# Fitting a nanobody to a Haloferax volcanii protein

The surface this nanobody covers has an exposed strand, a neighbouring helix and an N-terminal stretch where a phenylalanine and a proline sit among charged residues. It belongs to the Halobacterial output domain-containing protein of Haloferax volcanii.

Target: MEDRSFPDTDTETVRVQFENGPVFRVSKGLSLREIVAHLLTPGLDEELESTLEELHSAAERQAKNGVEPDFTVLLDGVPADFDTTIDSEGLTQIRILKDAD

Starting nanobody: QVQLQESGGGLVQPGGSLTLSCAASGYTDGIDIMGWFRQAPGKENEGVAAIRWISGRTTYADSVKGRFTISRDNAKDTVYLRMNSLKPEDTAIYYCASEVRVSGDLIHEEYWGQGTQVTVSS

The two are predicted to dock like this:
């Protein structure tokens, strides 16, 4: 389904999707760090929740201790850090590229 | 998680009426807005009508104002789209959709139904 808004609901928002998971509509100006922290709520898909917990922990370690994660976050295929804001119109797909081996 | 199930689509002659229903089930406590989109062959998806869950405020696309009415059953997590004076250009797959609060007003999760076909033809 293409990105469309309900009539007369022009809020300053963008849409994000982790891998092939749910689509979230988020306020413009939130960083990836903030989005992840806000998404850690009860009722999410178990796989998504686990991914968000890993991202959140990595973002906390980086902020507190300067420890870089062993993975890369891609926004529509482009590497991004935790302080990147998502401002692109349309749907931004978020992927995590891990050092699996 | 929320599931949305549409019903009520069908074939109707120009000038006729139909009422679509959309039932929400699952974890519906956070529903903020619910409503309808449509997609005609070869056209972009467009918002048709919506209702804010708490306030009851309704909004409509200009193309359907005065002909379509969205309403909610207060005892159920169900919305209805009453479509009157139907025209051939109303022919589309109609999708129920909802935005459910995840984090206050900052983040909502989108949910979509599977769609129901409405065909307006002689």

Numbering is sequential along each chain and follows no antibody scheme. The binder's CDR3 pairs its backbone with the target strand at V23, R25 and S27, while its other loops and framework meet target residues R4 to D8. All structures and outcomes here are computed predictions, untested in the laboratory. Each variant is compared with the parent, the best design so far.

## G35A+T59P+L106H

Q: What does G35A+T59P+L106H, one substitution in each CDR, do?

A: The modelled interaction gets much weaker. In the parent, G35 grazes target F6, T59 hydrogen-bonds to the backbone of target P7, and L106 rests on target H38. Proline lacks threonine's hydroxyl, which may matter, but the variant cannot be placed reliably.

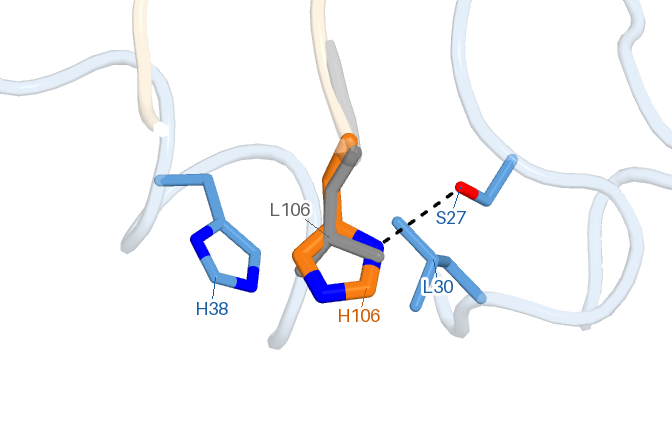
L106H, with the old side chain gray, the new one orange, and target S27, L30 and H38 blue. Throughout, dashed lines are the polar contacts of just the one model drawn; the text goes by what most predictions agree on, which may be fewer bonds.

## V102G+S103N+E110N

Q: How does CDR3 respond to V102G+S103N+E110N?

A: This variant is expected to be a much weaker binder, and its position is uncertain. Glycine removes the side chain touching target F24 and L39, and N103 replaces a hydrogen-bond partner of target H38. Neutral N110 cannot reproduce glutamate's salt bridges with target R15 and R25.

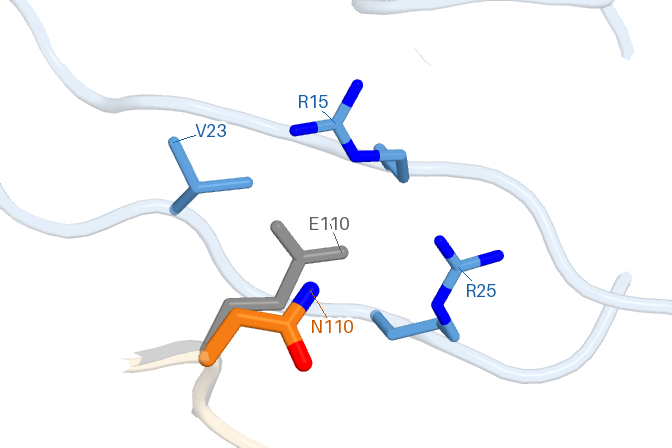
E110N overlaid on the parent's pose, with target R15, V23 and R25.

## E99D+I107R+E110D

Q: What about E99D+I107R+E110D in the same loop?

A: Predicted binding is far weaker, with no dependable structure. Binder I107 nestles among target F24, V26, I35, H38 and L39, a largely nonpolar patch that probably disfavors arginine. The shorter aspartates may also struggle to reach the target's arginines.

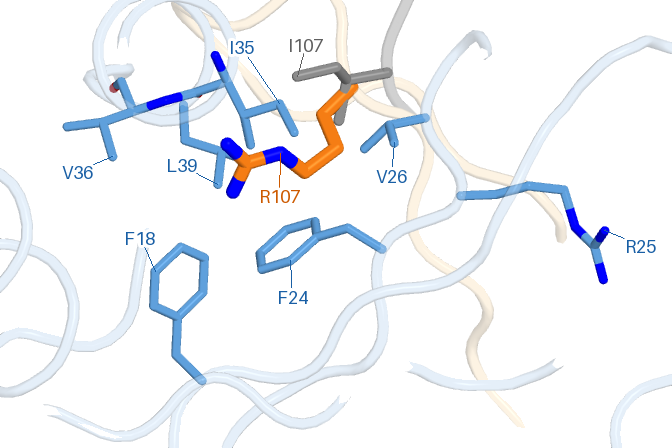
I107R overlaid on the parent's pose, with target F24, V26, I35 and L39.

## I33A+I107L+E109H

Q: How does I33A+I107L+E109H fare?

A: It is expected to bind much more weakly. Alanine shortens a CDR1 contact with target F6, leucine changes the branching against the nonpolar patch, and histidine replaces the glutamate lying on target P22 and F24. The new contacts are unresolved, and no single substitution can be blamed.

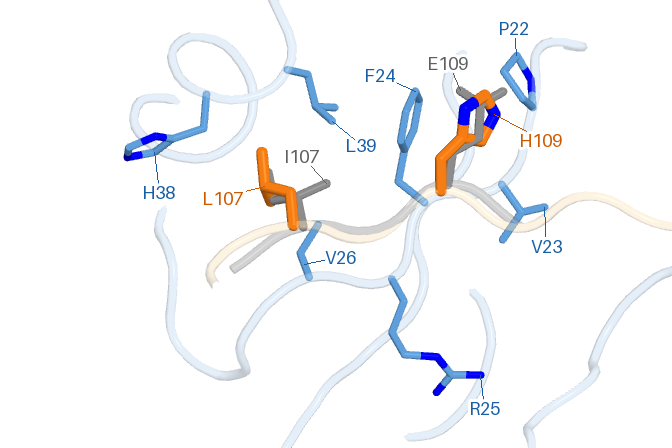
I107L+E109H with target P22, F24, V26, H38 and L39.

## D105S

Q: What follows from D105S alone, in CDR3?

A: The modelled interaction becomes much weaker, and the binder has no clear placement. Its D105 only brushes target S27 in the parent, so the contacts do not explain this result.

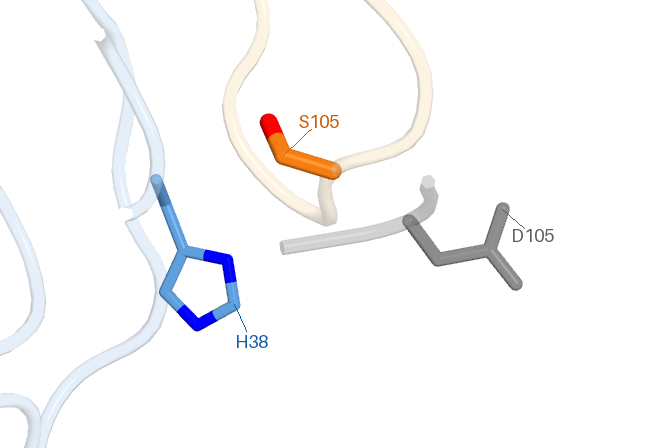
D105S overlaid on the parent's pose, with target H38.

## G35I+T59L+H108Q

Q: Where does G35I+T59L+H108Q lead?

A: A weaker binder is expected, though its arrangement is uncertain. Leucine cannot supply T59's side-chain hydrogen bond to target P7, a possible cost. Binder H108 holds target R25 through its backbone, which glutamine could in principle also do.

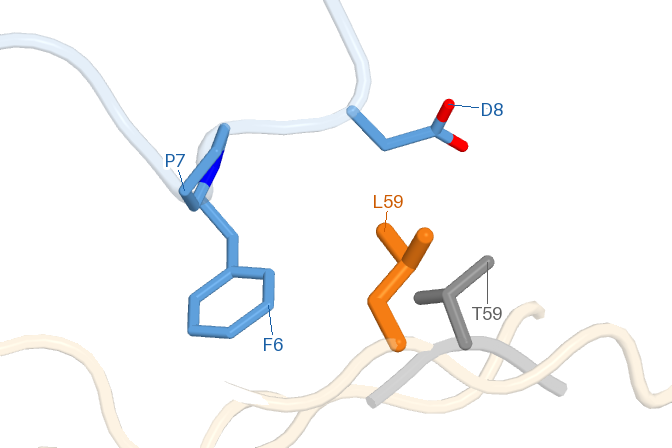
T59L with target F6, P7 and D8.

## E109M

Q: What does E109M do in CDR3?

A: The modelled interaction gets stronger. Both glutamate and methionine lie against target P22 and F24, but a flexible, uncharged side chain plausibly suits those nonpolar rings better. E109M is carried forward into the parent.

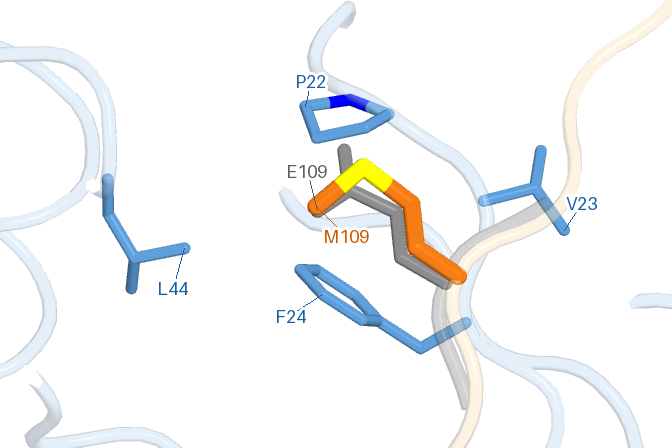
E109M with target P22, V23, F24 and L44.

## I33L+H108Y+E110L

Q: How does I33L+H108Y+E110L compare with this parent?

A: It is expected to be a far weaker binder. L33 still touches target F6, and Y108 adds packing against target R25. L110 keeps its backbone bond to target V23 but loses the salt bridges to R15 and R25, a likely cost. Hydrogen bonds from binder T59 to target P7 and from binder L106 to target S27 also go, although L106 keeps its backbone pairing.

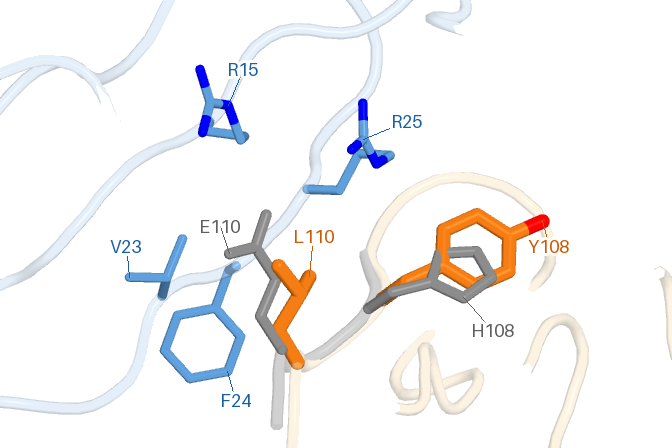
H108Y+E110L with target R15, V23, F24 and R25.

## I33Y+T59Q+M109Y

Q: What happens with the larger side chains of I33Y+T59Q+M109Y?

A: Modelled binding gets much weaker. Y33 trades target F6 for P7, Q59 hydrogen-bonds to target D8 instead of P7, and Y109 additionally reaches target L44. Other contacts form too, but framework F37 and N45 lose packing near the target's N-terminus, which may outweigh the gains.

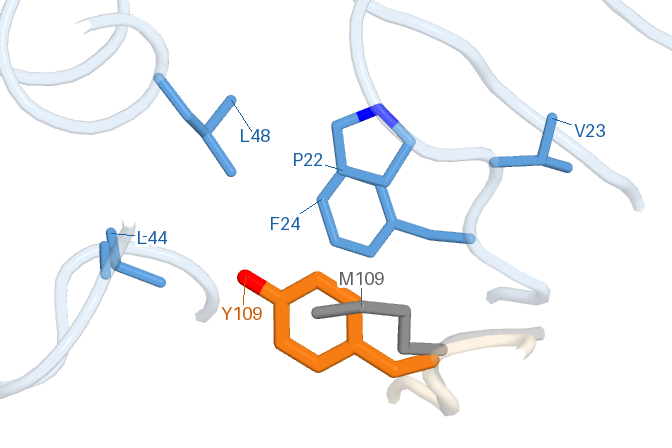
M109Y with target P22, F24, L44 and L48.

## R57F+D105F+L106I

Q: And R57F+D105F+L106I, across CDR2 and CDR3?

A: A much weaker binder is predicted. I106 preserves leucine's contacts with target S27 and H38. R57 and D105 only skim the target in this parent, and neither phenylalanine finds a lasting partner there. Exposed aromatic rings may be unfavorable, but the contacts explain little.

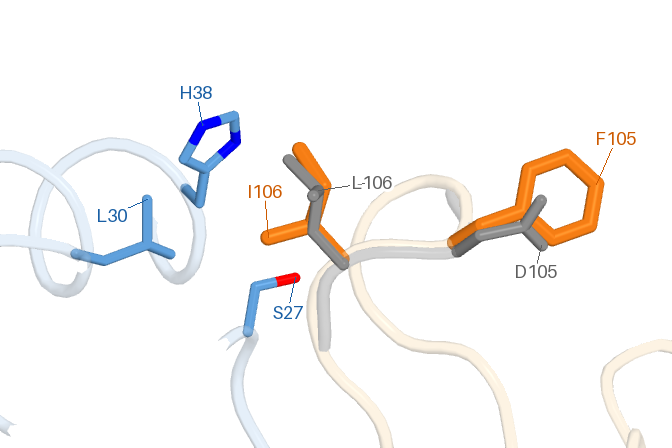
D105F+L106I with target S27, L30 and H38.

## W53Y+S103A+M109R

Q: What comes of W53Y+S103A+M109R?

A: This variant is expected to be a stronger binder. R109 keeps the packing on target P22 and F24 and adds a salt bridge to D45, using both its hydrocarbon stem and its charged tip. A103 still touches target H38 without serine's hydrogen bond, and binder I107 gains target L30. CDR2 position 53 has no steady contact before or after. The salt bridge is a plausible cause, though not isolated, and all three substitutions join the parent.

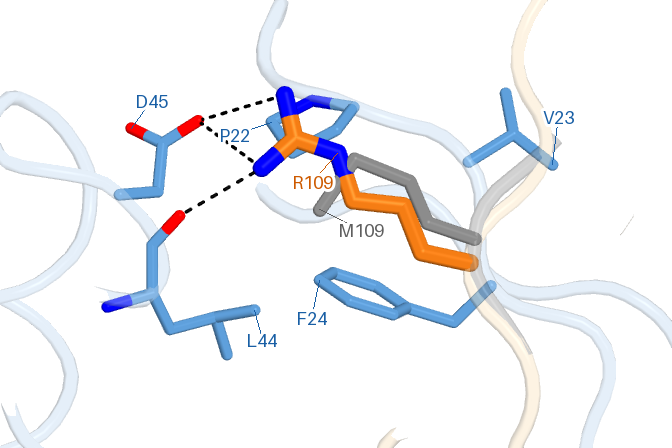
M109R with target P22, F24, L44 and D45.

## R109Y

Q: What does R109Y do by itself?

A: The modelled interaction weakens sharply, leaving no trustworthy geometry. Tyrosine could cover nonpolar surface, but it has no positive charge for target D45, which probably contributes.

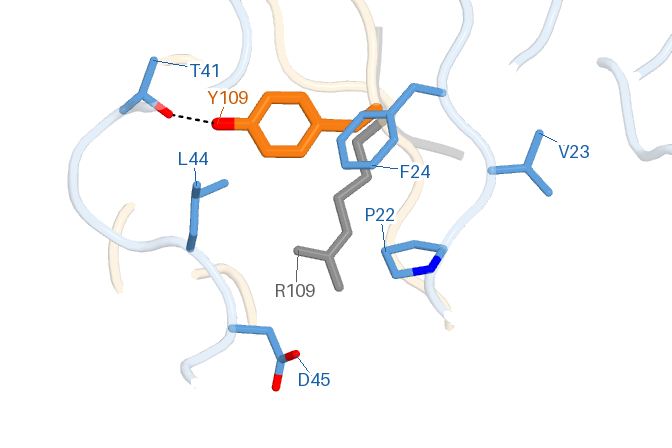
R109Y with target P22, F24, L44 and D45.

## I33D

Q: How is I33D received in CDR1?

A: Expected binding is much weaker, and the complex is unresolved. The parent's I33 leans on target F6, and a carboxylate is probably a poor neighbour for that ring.

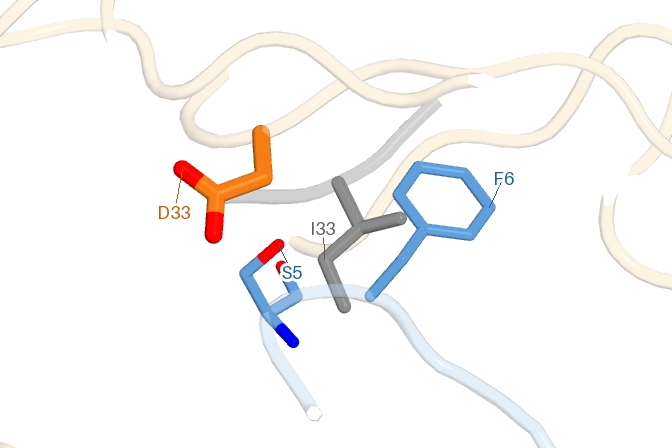
I33D with target S5 and F6.

## A50L+T59A+R109Y

Q: What is the effect of A50L+T59A+R109Y?

A: The variant is expected to be a far weaker binder and cannot be positioned with confidence. L50 may crowd target F6, which alanine already touches. A59 lacks the hydroxyl for target P7, and R109Y is damaging even alone.

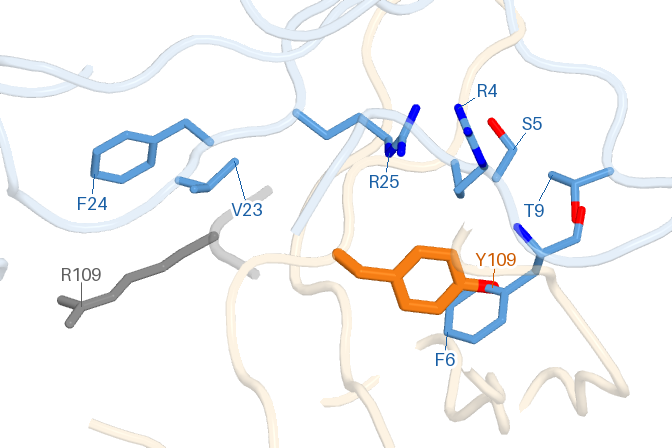
The variant containing R109Y overlaid on the parent's pose, with target F6, V23, F24 and R25.

## I33L+L106F+E110D

Q: What about I33L+L106F+E110D, which preserves every charge?

A: The modelled interaction gets much weaker, with no reliable view of the new contacts. L33 and F106 reshape the side chains meeting target F6 and H38, while D110 may be too short to bridge target R15 and R25.

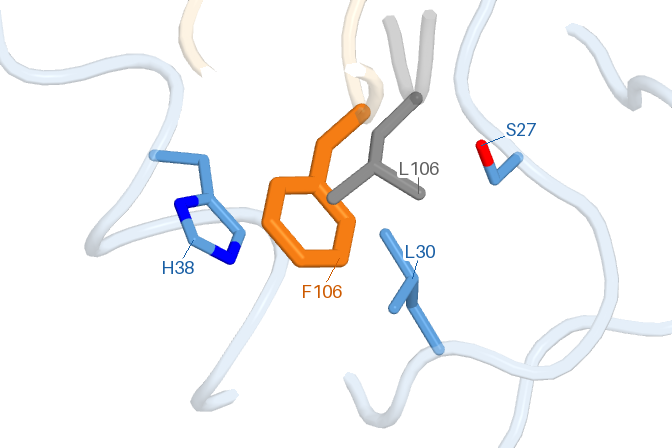
L106F with target S27, L30 and H38.

## M34S+G35W+I54R

Q: How does M34S+G35W+I54R, in CDR1 and CDR2, turn out?

A: A stronger binder is expected. Where G35 hardly reaches target F6, tryptophan covers F6 and P7 and hydrogen-bonds to the P7 backbone. Neither S34 nor R54 makes steady contact with the target.

The neighbours rearrange: binder A50 moves from target F6 to P7, binder R52 engages target D8, and binder I33 and F37 release target F6 and R4, respectively. W35 plausibly fills unused space, though it is not tested alone. The parent takes all three substitutions.

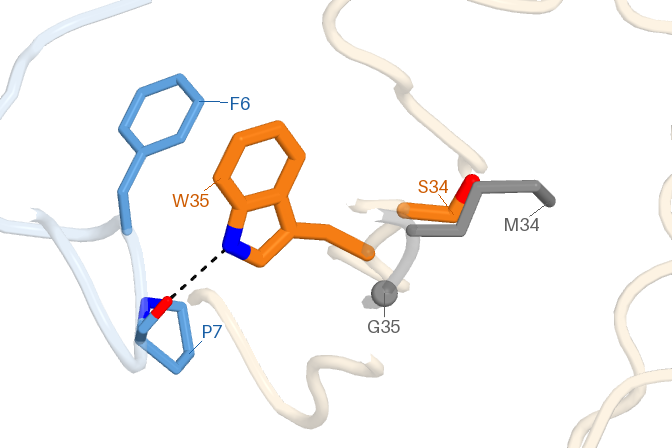
M34S+G35W with target F6 and P7.

## R109I

Q: What changes with R109I?

A: Predicted binding becomes far weaker, and the placement is doubtful. Isoleucine is nonpolar like target P22 and F24, but lacks arginine's reach and its charge for target D45. Hydrophobicity alone seems insufficient here.

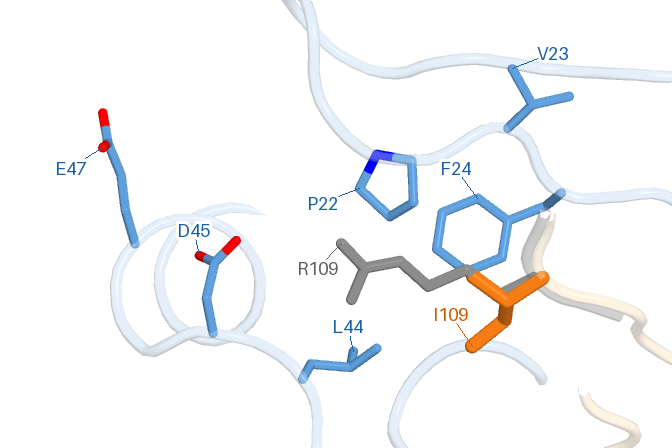
R109I with target P22, F24, D45 and E47.

## R57V+L106R+R109T

Q: What results when R57V+L106R+R109T redistributes the arginines?

A: The modelled interaction is much weaker, with no settled structure. Valine and threonine cannot keep the salt bridges to target D8 and D45, and R106 puts a charge where leucine rests on target H38. Any of these may contribute.

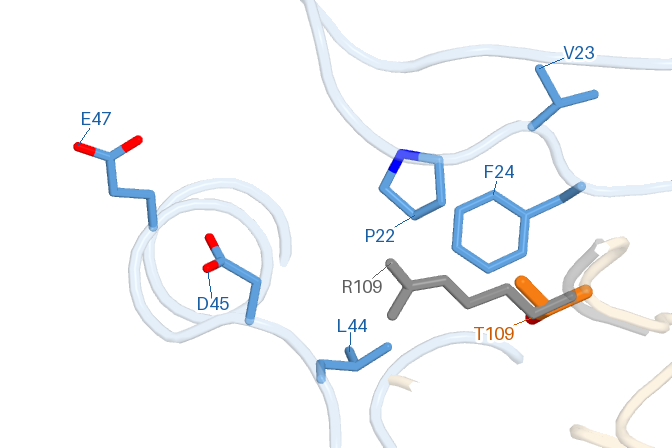
R109T with target P22, F24, D45 and E47.

## R52I

Q: What does R52I do in CDR2?

A: It is expected to make a much weaker binder. The parent's R52 holds target D8 through packing, a salt bridge and a hydrogen bond to its backbone. The variant's geometry is uncertain, but isoleucine's side chain offers neither polar interaction, a likely explanation.

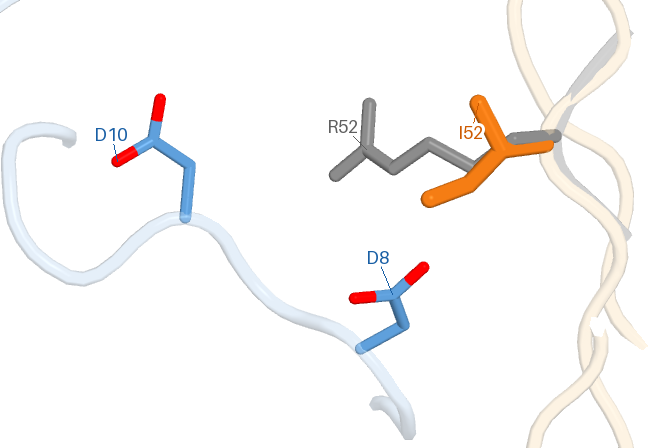
R52I overlaid on the parent's pose, with target D8 and D10.

## What this target wants from a binder

The best design carries M34S+G35W+W53Y+I54R+S103A+E109R. It is expected to be a much stronger binder than the start, and its interface is predicted with moderate confidence.

Final nanobody: QVQLQESGGGLVQPGGSLTLSCAASGYTDGIDISWWFRQAPGKENEGVAAIRYRSGRTTYADSVKGRFTISRDNAKDTVYLRMNSLKPEDTAIYYCASEVRVAGDLIHREYWGQGTQVTVSS

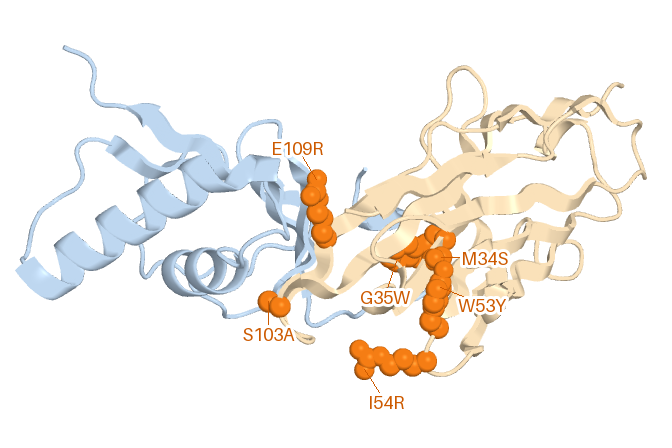
The final complex, with the target pale blue, the binder pale orange and the substituted side chains as orange spheres.

Along the target strand, the predictions favor backbone pairing by binder L106, H108 and E110, with nonpolar I107 between strand and helix. They favor glutamates at binder positions 99 and 110, facing target R25 and R15. At binder position 109 they favor a long, flexible side chain over target P22 and F24, particularly an arginine that also reaches D45.

At the target's N-terminal stretch, they favor aromatic binder residues W35, F37 and W112 around target F6, with W35, A50 and T59 against target P7. Binder arginines 52 and 57 complement target D8.

The predictions argue against tyrosine or isoleucine at binder position 109, aspartate at 33, isoleucine at 52 and serine at 105. Shortening or neutralizing binder E110, or replacing its T59, L106 or I107, also looks unfavorable, although that evidence comes only from combined substitutions.